Student: The target is a DUF402 domain-containing protein, with this sequence: MSGSTDPSDNSEWRLLRVQAGERLLWLCVVNPELWTYVYIPDSGRFHLNKGVFVDYVWDGELTYVPIDVQEARDLIAARVGALPPAITSDQRRRYLSDEQLDTEVAFTHVERASRERDAKPES

The starting nanobody is: QWQLVESGGGLVQAGGSLRLSCTASGFPVSTYIMGWYRQTAGNEREWVAFIFVLGGTFYADSVKGRFTISRDNAKNTVYLQMNSLKPEDTAVYYCVAFDPKTRRKSWGQGTPVTVSS

This is the structural model for those sequences.
């Protein structure tokens, strides 16, 4: 614990590349409350993912690498996170029923947070 | 010093209800992500429910619709209401706290719940 004023740097919108070892799994965005969303190319949107949240905060079995919006767009173009072709209707329904976040809204939040951090004067 | 003290565990028949309480001292529950984990003998701990600073909630699929997490800031206490209990809910239940600003984590000592068939 620090005796100084603590920063709230963990409360920003962030984009992450998620990996198991060297295997790329997902594009992820995290909001200031640490709600964690995973991009699913099949819907073109980010979807709330409780398992990734728990791993990101508590279990730590996967690797989370901060990225910028351009890198995220590259991952989207590469269809990172695409659902398996042979999923059942029930599996598809589960993926699509989670709370969704519009991709461009997410990117706007991330870019605003980055600009605010870079423009902040510190005495 | 920081402490989380769970209470309310015990023996209950399948189909019954039980309410767990977790009272914090040394920090306000209103500023932390609070939650519950559980552990059966010989297995790793698994998450059950979380309540976020602004009140949003997450539930594990196995308990969704049956369990409800809530917070009483005046009592500095978090609750887990467990309804329609099943024998597979038998576990030691742990209260957890996570400070999203500092990433500090705290665990309670656990309260055992046994659901008889």
């Amino acid at each position: 614990m620090s005796g100084s004023t603590d920063p709230s740097d963990n409360s920003e919108w962030r984009l992450l590349r998620v990996q198991a070892g060297e295997r790329l799994l997902w594009l992820c965005v995290v909001n200031p409350e640490l709600w964690t969303y995973v991009y699913i190319p099949d819907s073109g949107r980010f979807h709330l993912n409780k398992g990734v949240f728990v791993d990101y905060v508590w279990d730590g079995e996967l690797t989370y690498v901060p990225i910028d919006v351009q890198e995220a767009r590259d991952l989207i173009a590469a269809r990172v996170g695409a659902l398996p072709p042979a999923i059942t209707s029930d599996q598809r329904r589960r993926y699509l029923s989670d709370e969704q976040l519009d991709t461009e809204v997410a990117f706007t939040h991330v870019e605003r947070a980055s600009r605010e951090r870079d423009a902040k004067p510190e005495s | 010093q920081w402490q989380l003290v769970e209470s309310g565990g015990g023996l209950v028949q399948a189909g019954g209800s039980l309410r767990l309480s977790c009272t914090a001292s040394g920090f306000p529950v209103s500023t932390y992500i609070m939650g519950w984990y559980r552990q059966t003998a010989g297995n790793e701990r698994e998450w059950v429910a979380f309540i976020f600073v602004l009140g949003g909630t997450f539930y594990a699929d196995s308990v969704k619709g049956r369990f409800t997490i809530s917070r009483d800031n005046a009592k500095n206490t978090v609750y887990l209401q467990m309804n329609s209990l099943k024998p597979e809910d038998t576990a030691v239940y742990y209260c957890v706290a996570f400070d999203p600003k500092t990433r500090r984590k705290s665990w309670g000592q656990g309260t055992p719940v046994t659901v008889s068939s």

Tutor: All the structures and binding outcomes here are computed predictions, not laboratory measurements.

Student: Numbering each chain sequentially, what does F52M+G56V do to the binder?

Tutor: It ranks far lower than the start. In the binder's CDR2, Phe52 rests against target Glu33, Trp35 and Phe53, while Gly56 grazes Trp35. The variant has no reliable pose. Valine may crowd a spot where glycine fits, but the two swaps cannot be separated here.

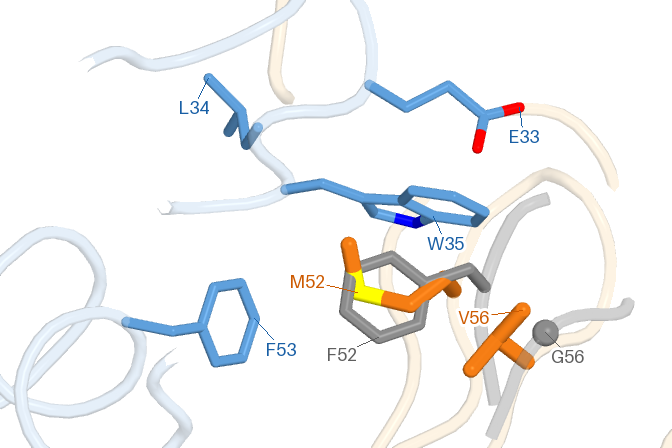
F52M+G56V, with old side chains in gray, new ones in orange, and target Glu33, Leu34, Trp35 and Phe53 in blue. Here and below, any dashes link polar atoms that lie close in one sampled model; the text follows the consensus of the predictions, so the two can differ.

Student: What about L54V+F58L?

Tutor: The predicted effect is strongly negative. Binder Leu54 touches target Glu33 and hydrogen-bonds to it through its own backbone, and binder Phe58 lies against target Trp35, Leu48, Lys50 and Phe53. Both replacements are smaller and might leave gaps, but the pose is too uncertain to tell.

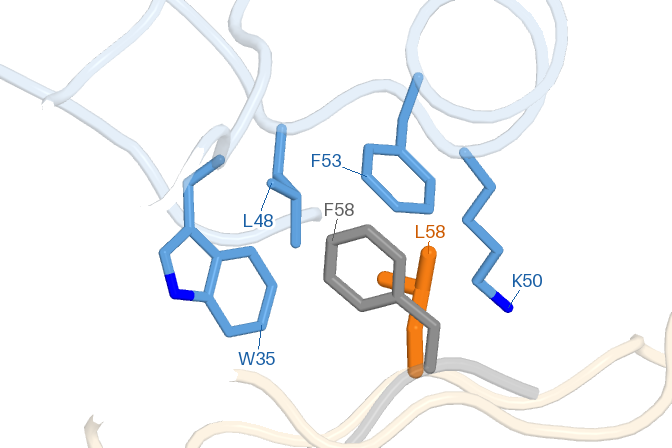
F58L beside target Trp35, Leu48, Lys50 and Phe53.

Student: And F50W on its own?

Tutor: It scores far below the start. Binder Phe50 sits against Phe53, Val54 and Trp58, a hydrophobic patch on a helical part of the target. With tryptophan, the binder cannot be placed with confidence, which suggests that the larger ring does not fit.

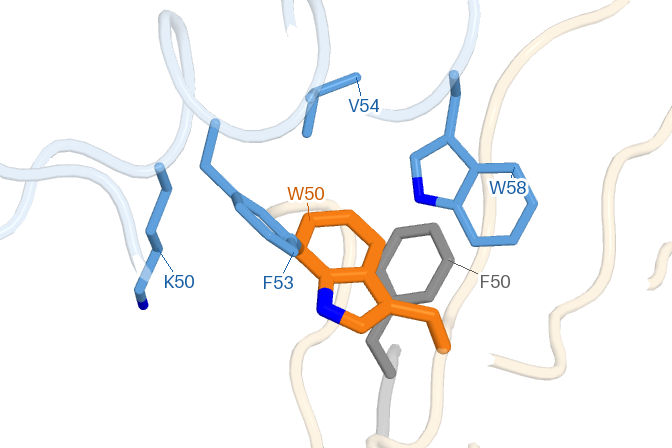
F50W with target Lys50, Phe53, Val54 and Trp58.

Student: How does Y32M+F52M fare?

Tutor: It ranks higher and becomes the template, the design on which further swaps are made. Binder residue 32, in CDR1, has no stable target contact before or after. Met52 keeps target Trp35 and Phe53 but lets go of Glu33, and its flexible chain may suit those rings. Elsewhere, binder Asp61 gains a salt bridge to target Lys50, and binder Phe58 loses target Leu48. Neither swap earns the credit alone, but Met52 is tolerated here, which casts suspicion on G56V in the first step.

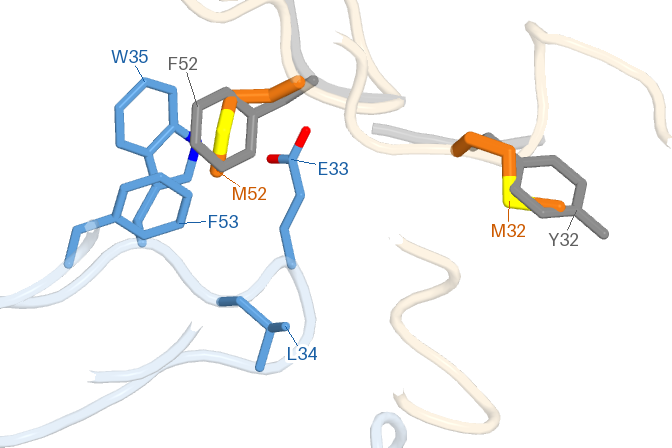
Y32M+F52M, shown with target Glu33, Leu34, Trp35 and Phe53.

Student: What does F98Y do to that template?

Tutor: The ranking is essentially unchanged, so Phe98 stays. Either ring at this CDR3 position contacts target Leu34, Val57 and Trp58, and the added hydroxyl seems to offer little. Binder Met52 picks up target Leu34, while binder Arg103 loses its hydrogen bond to the backbone of target Tyr56.

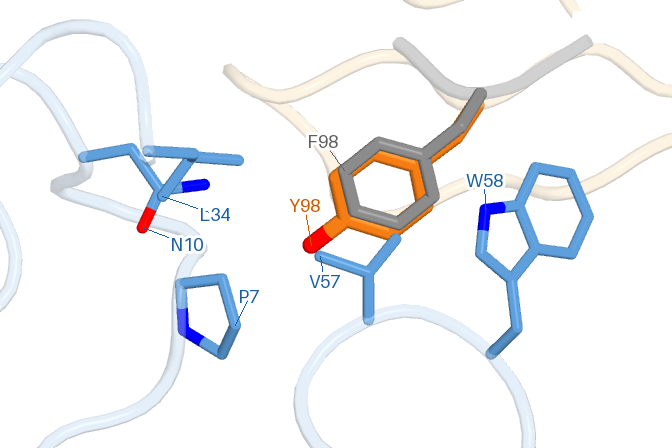
F98Y among target Pro7, Asn10, Leu34, Val57 and Trp58.

Student: And F98M+R103T?

Tutor: The modelled interaction gets weaker. Met98 holds on to target Val57 and Trp58 but loses Leu34. Arg103 touches target Ser8 and bonds to the Tyr56 backbone, whereas the shorter threonine makes no lasting contact. Either loss could account for the drop.

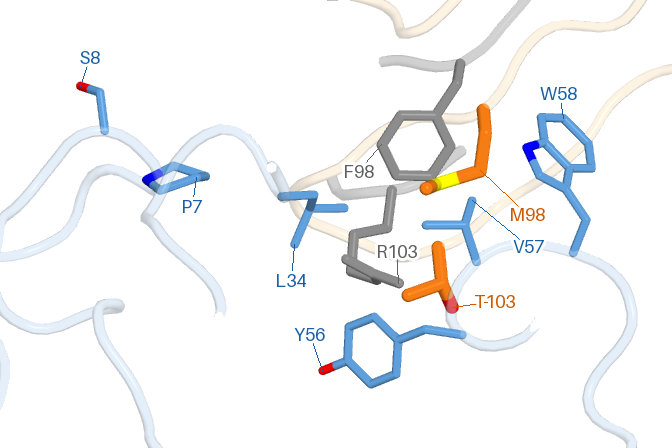
F98M+R103T with target Ser8, Leu34, Tyr56, Val57 and Trp58.

Student: What happens with T102Y+K105I?

Tutor: The calculation disfavors it. Binder residue 102 has no consistent partner as threonine or tyrosine. Lys105 lies along target Trp58 and hydrogen-bonds to the backbone of Val57 and Trp58. Isoleucine preserves the packing but has no amino group for those bonds, a plausible source of the cost.

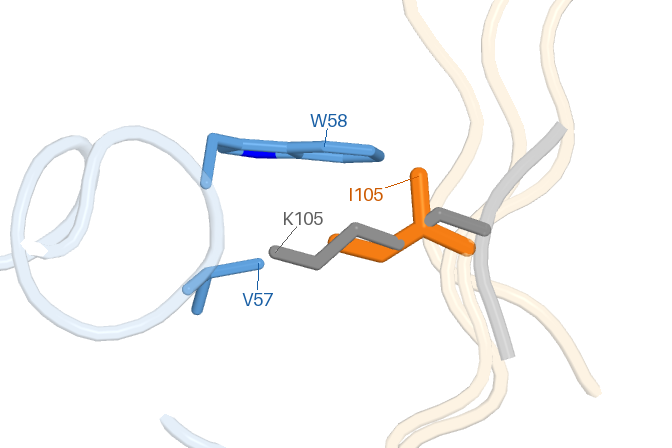
K105I next to target Val57 and Trp58.

Student: How about V53H?

Tutor: It scores below the template. Binder Val53 only brushes target Glu33, while histidine settles against it. The contacts do not explain the decline, but they show that extra contact need not help.

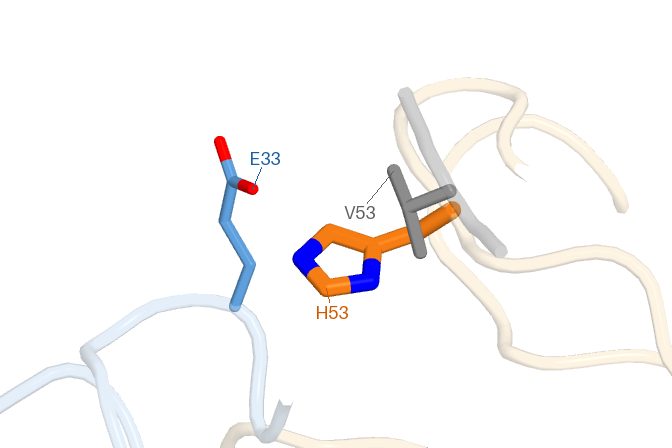
V53H beside target Glu33.

Student: Where does M52G+F98V rank?

Tutor: Far lower. Without a side chain, binder residue 52 loses target Phe53 and hardly reaches Trp35. Val98 still meets target Val57 and Trp58 but no longer Leu34, and the whole pose shifts. Removing hydrophobic bulk from both loops probably leaves the binder poorly seated.

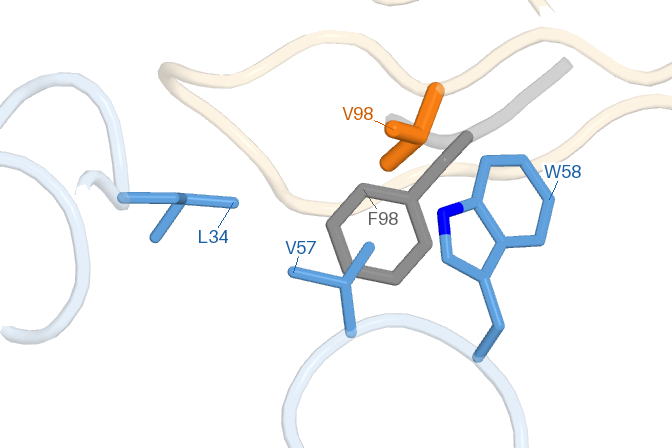
F98V with target Leu34, Val57 and Trp58.

Student: What is the effect of G56E+F58S?

Tutor: The modelled interaction gets much weaker. Binder Glu56 packs against target Trp35 and hydrogen-bonds to it, where glycine scarcely touches, but it also brings its negative charge near target Glu99. Ser58 keeps Trp35 and gives up target Lys50 and Phe53. That lysine also loses its bonds to binder Tyr59 and Asp61. Repulsion and lost contacts seem to outweigh the new hydrogen bond.

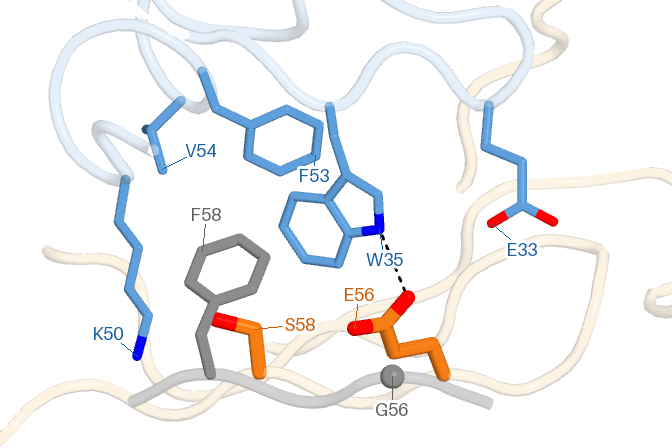
G56E+F58S among target Glu33, Trp35, Lys50, Phe53 and Val54.

Student: And F50R+Y59G?

Tutor: That pair is heavily disfavored, and no dependable pose emerges. Arginine would put a charge where binder Phe50 meets the hydrophobic target Phe53, Val54 and Trp58. Binder Tyr59 bonds to target Lys50 through its backbone, which glycine could also do, though it might loosen the strand. Arginine is the likelier cause on chemical grounds alone.

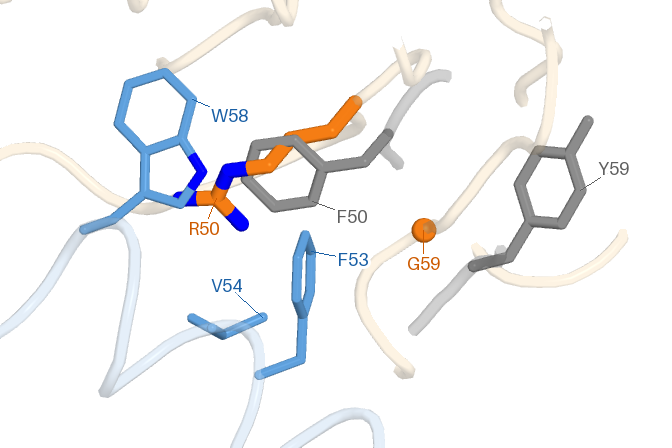
F50R+Y59G with target Phe53, Val54 and Trp58.

Student: What comes of G56P+F98H?

Tutor: It scores far below the template, with no trustworthy pose to inspect. Proline restricts the backbone where binder Gly56 skims target Trp35. Histidine offers a smaller, more polar ring than Phe98 to target Leu34, Val57 and Trp58. Either could be at fault.

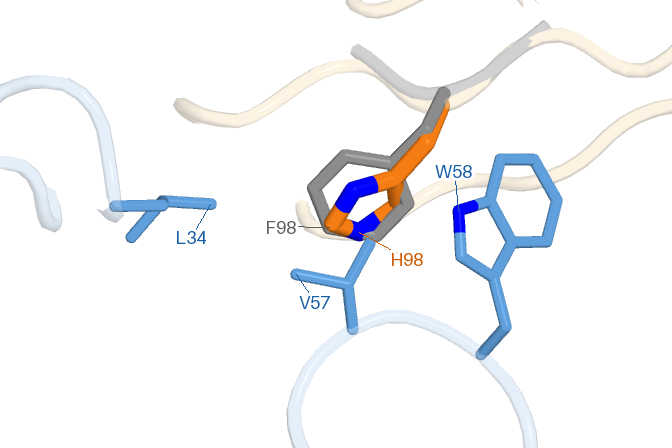
F98H beside target Leu34, Val57 and Trp58.

Student: How does G55R+K105W compare?

Tutor: The predicted effect is large and negative. Binder Gly55 lightly touches target Glu33, and Lys105 bonds to the backbone of target Val57 and Trp58. The variant's placement is uncertain, so I can only infer that arginine strains the CDR2 turn or that tryptophan cannot stand in for the lysine.

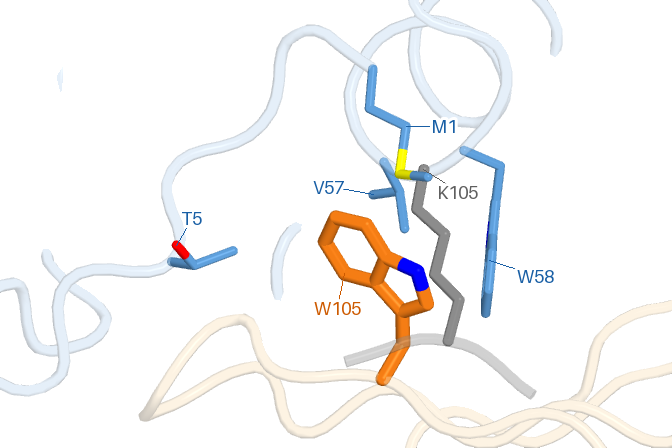
K105W with target Met1, Thr5, Val57 and Trp58.

Student: What about V53L+P100F?

Tutor: This step ranks much lower. Leu53 loses valine's faint contact with target Glu33. Binder Pro100 rests on target Leu34 and makes a backbone hydrogen bond to Asn10, while phenylalanine retains only Leu34. Proline's rigidity may help shape CDR3, though this pair does not isolate it.

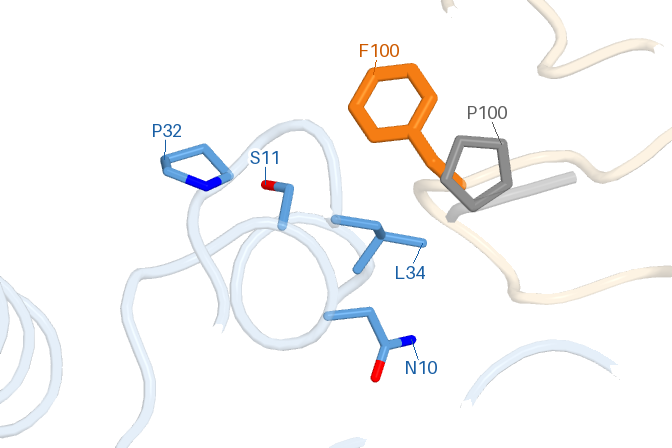
P100F near target Asn10, Ser11, Pro32 and Leu34.

Student: And F58M?

Tutor: The modelled interaction gets stronger, and Met58 joins the template. It meets the same target residues as phenylalanine: Trp35, Lys50 and Phe53. The gain belongs to this single swap, although the unchanged partners do not explain it. A flexible hydrophobic chain may fit among them more comfortably than a rigid ring.

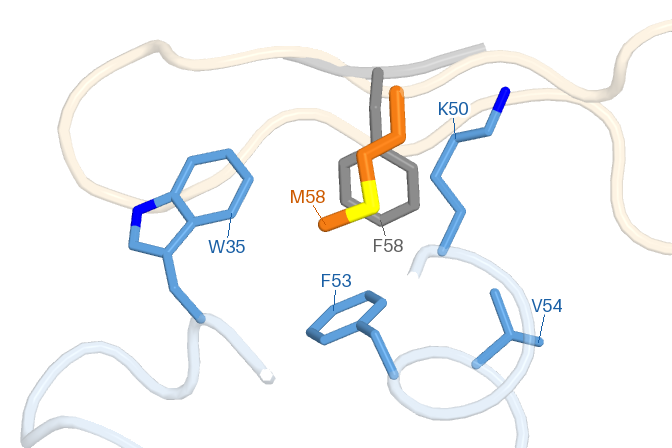
F58M among target Trp35, Lys50, Phe53 and Val54.

Student: What does M52V+V96Y do?

Tutor: The calculation strongly disfavors it. Locally, both swaps add something: Val52 keeps target Trp35 and Phe53 and gains Glu33, while Tyr96 keeps target Trp58 and bonds to the Val57 backbone. But binder Tyr37 loses its hydrogen bond to target Asp59, and binder Phe98 comes off Trp58. The bulky tyrosine may be displacing its neighbors.

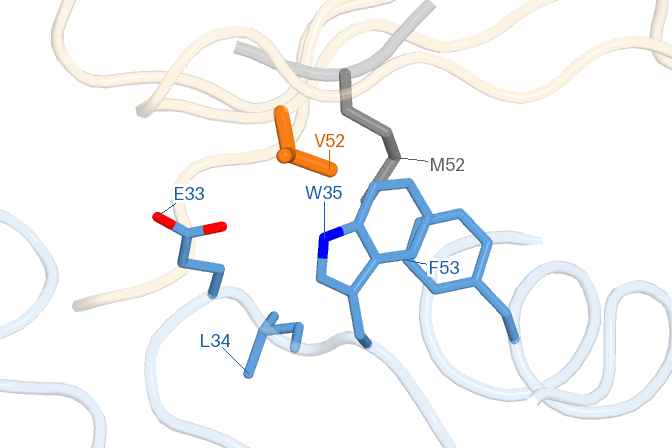
M52V beside target Glu33, Leu34, Trp35 and Phe53.

Student: How about M58L+Y59S?

Tutor: The predicted effect is positive, and both swaps enter the template. Leu58 touches target Trp35, Lys50 and Phe53, as methionine does. Ser59 retains the hydrogen bond to target Lys50, which uses the binder's backbone and so needs no ring. The contacts do not reveal which swap helps. Leu58 also appears in the low-ranking L54V+F58L, so the trouble there may lie with Val54 or the different surrounding sequence.

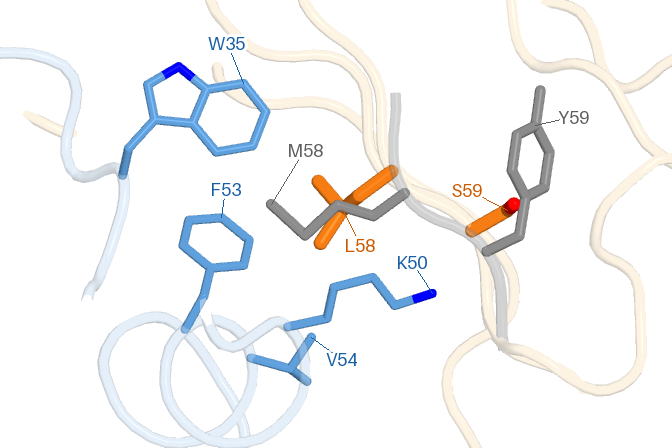
M58L+Y59S with target Trp35, Lys50, Phe53 and Val54.

Student: And L54H+P100F?

Tutor: It scores far below the template. His54 contacts target Glu33, as leucine does. Pro100 only skims target Asn10 and Leu34 in this template, whereas Phe100 presses against both and reaches Tyr56. Meanwhile, binder Ile33 loses target Leu34. Both steps containing P100F fall sharply, hinting that the loop prefers proline, but each includes another swap.

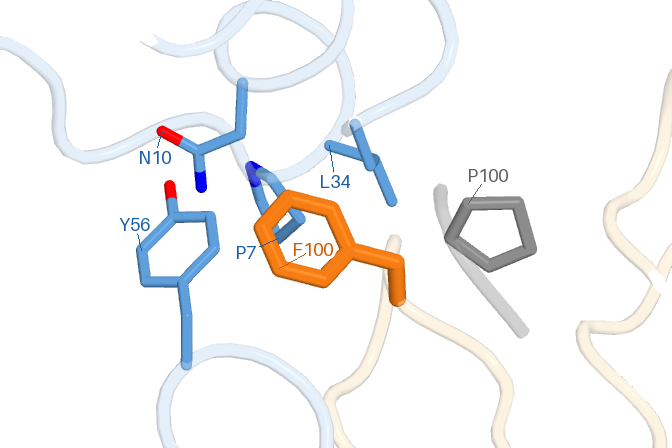
P100F among target Pro7, Asn10, Leu34 and Tyr56.

Student: Which design ranks highest overall?

Tutor: The one carrying Y32M+F52M+F58L+Y59S. It ranks far above the start, and its interface is predicted with confidence.

Its sequence is: QWQLVESGGGLVQAGGSLRLSCTASGFPVSTMIMGWYRQTAGNEREWVAFIMVLGGTLSADSVKGRFTISRDNAKNTVYLQMNSLKPEDTAVYYCVAFDPKTRRKSWGQGTPVTVSS

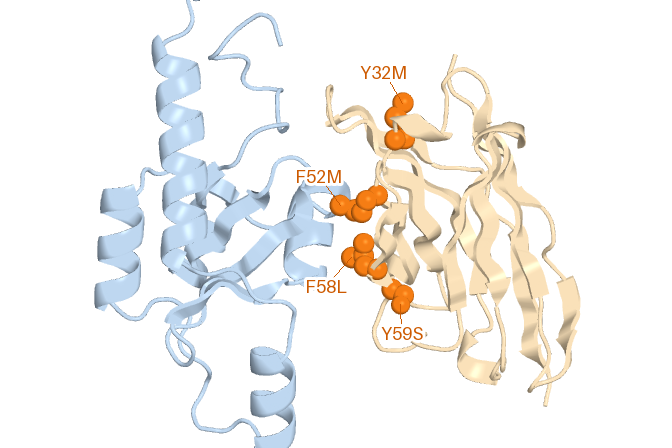
The final complex, with the target in pale blue, the binder in pale orange and the side chains that differ from the start as orange spheres.

Student: So what does this target want from a binder?

Tutor: The predictions favor well-fitted hydrophobic cover over two neighboring patches. Around target Trp35 and Phe53, they favor methionine at binder position 52 and leucine or methionine at 58. Binder Phe50 covers target Phe53 and Val54, and enlarging it to tryptophan is strongly disfavored. Framework Trp47 lies alongside, against target Lys50 and Val54.

The other patch centers on target Trp58, surrounded by binder Tyr37, Val96, Phe98, Lys105 and Trp107. Here the calculation favors phenylalanine or tyrosine at 98 and probably a small side chain at 96.

The favored design also has polar links. Binder Asp61 and the backbone of residue 59 hold target Lys50, binder Tyr37 bonds to target Asp59, and the long side chains of binder Arg103 and Lys105 reach the target's backbone.

The predictions argue against very small residues at binder positions 52 and 58, a charge at 50, and replacing Gly55, Gly56 or Pro100, though these warnings all come from paired swaps. They also give little reason to chase a new contact when it disturbs those already in place.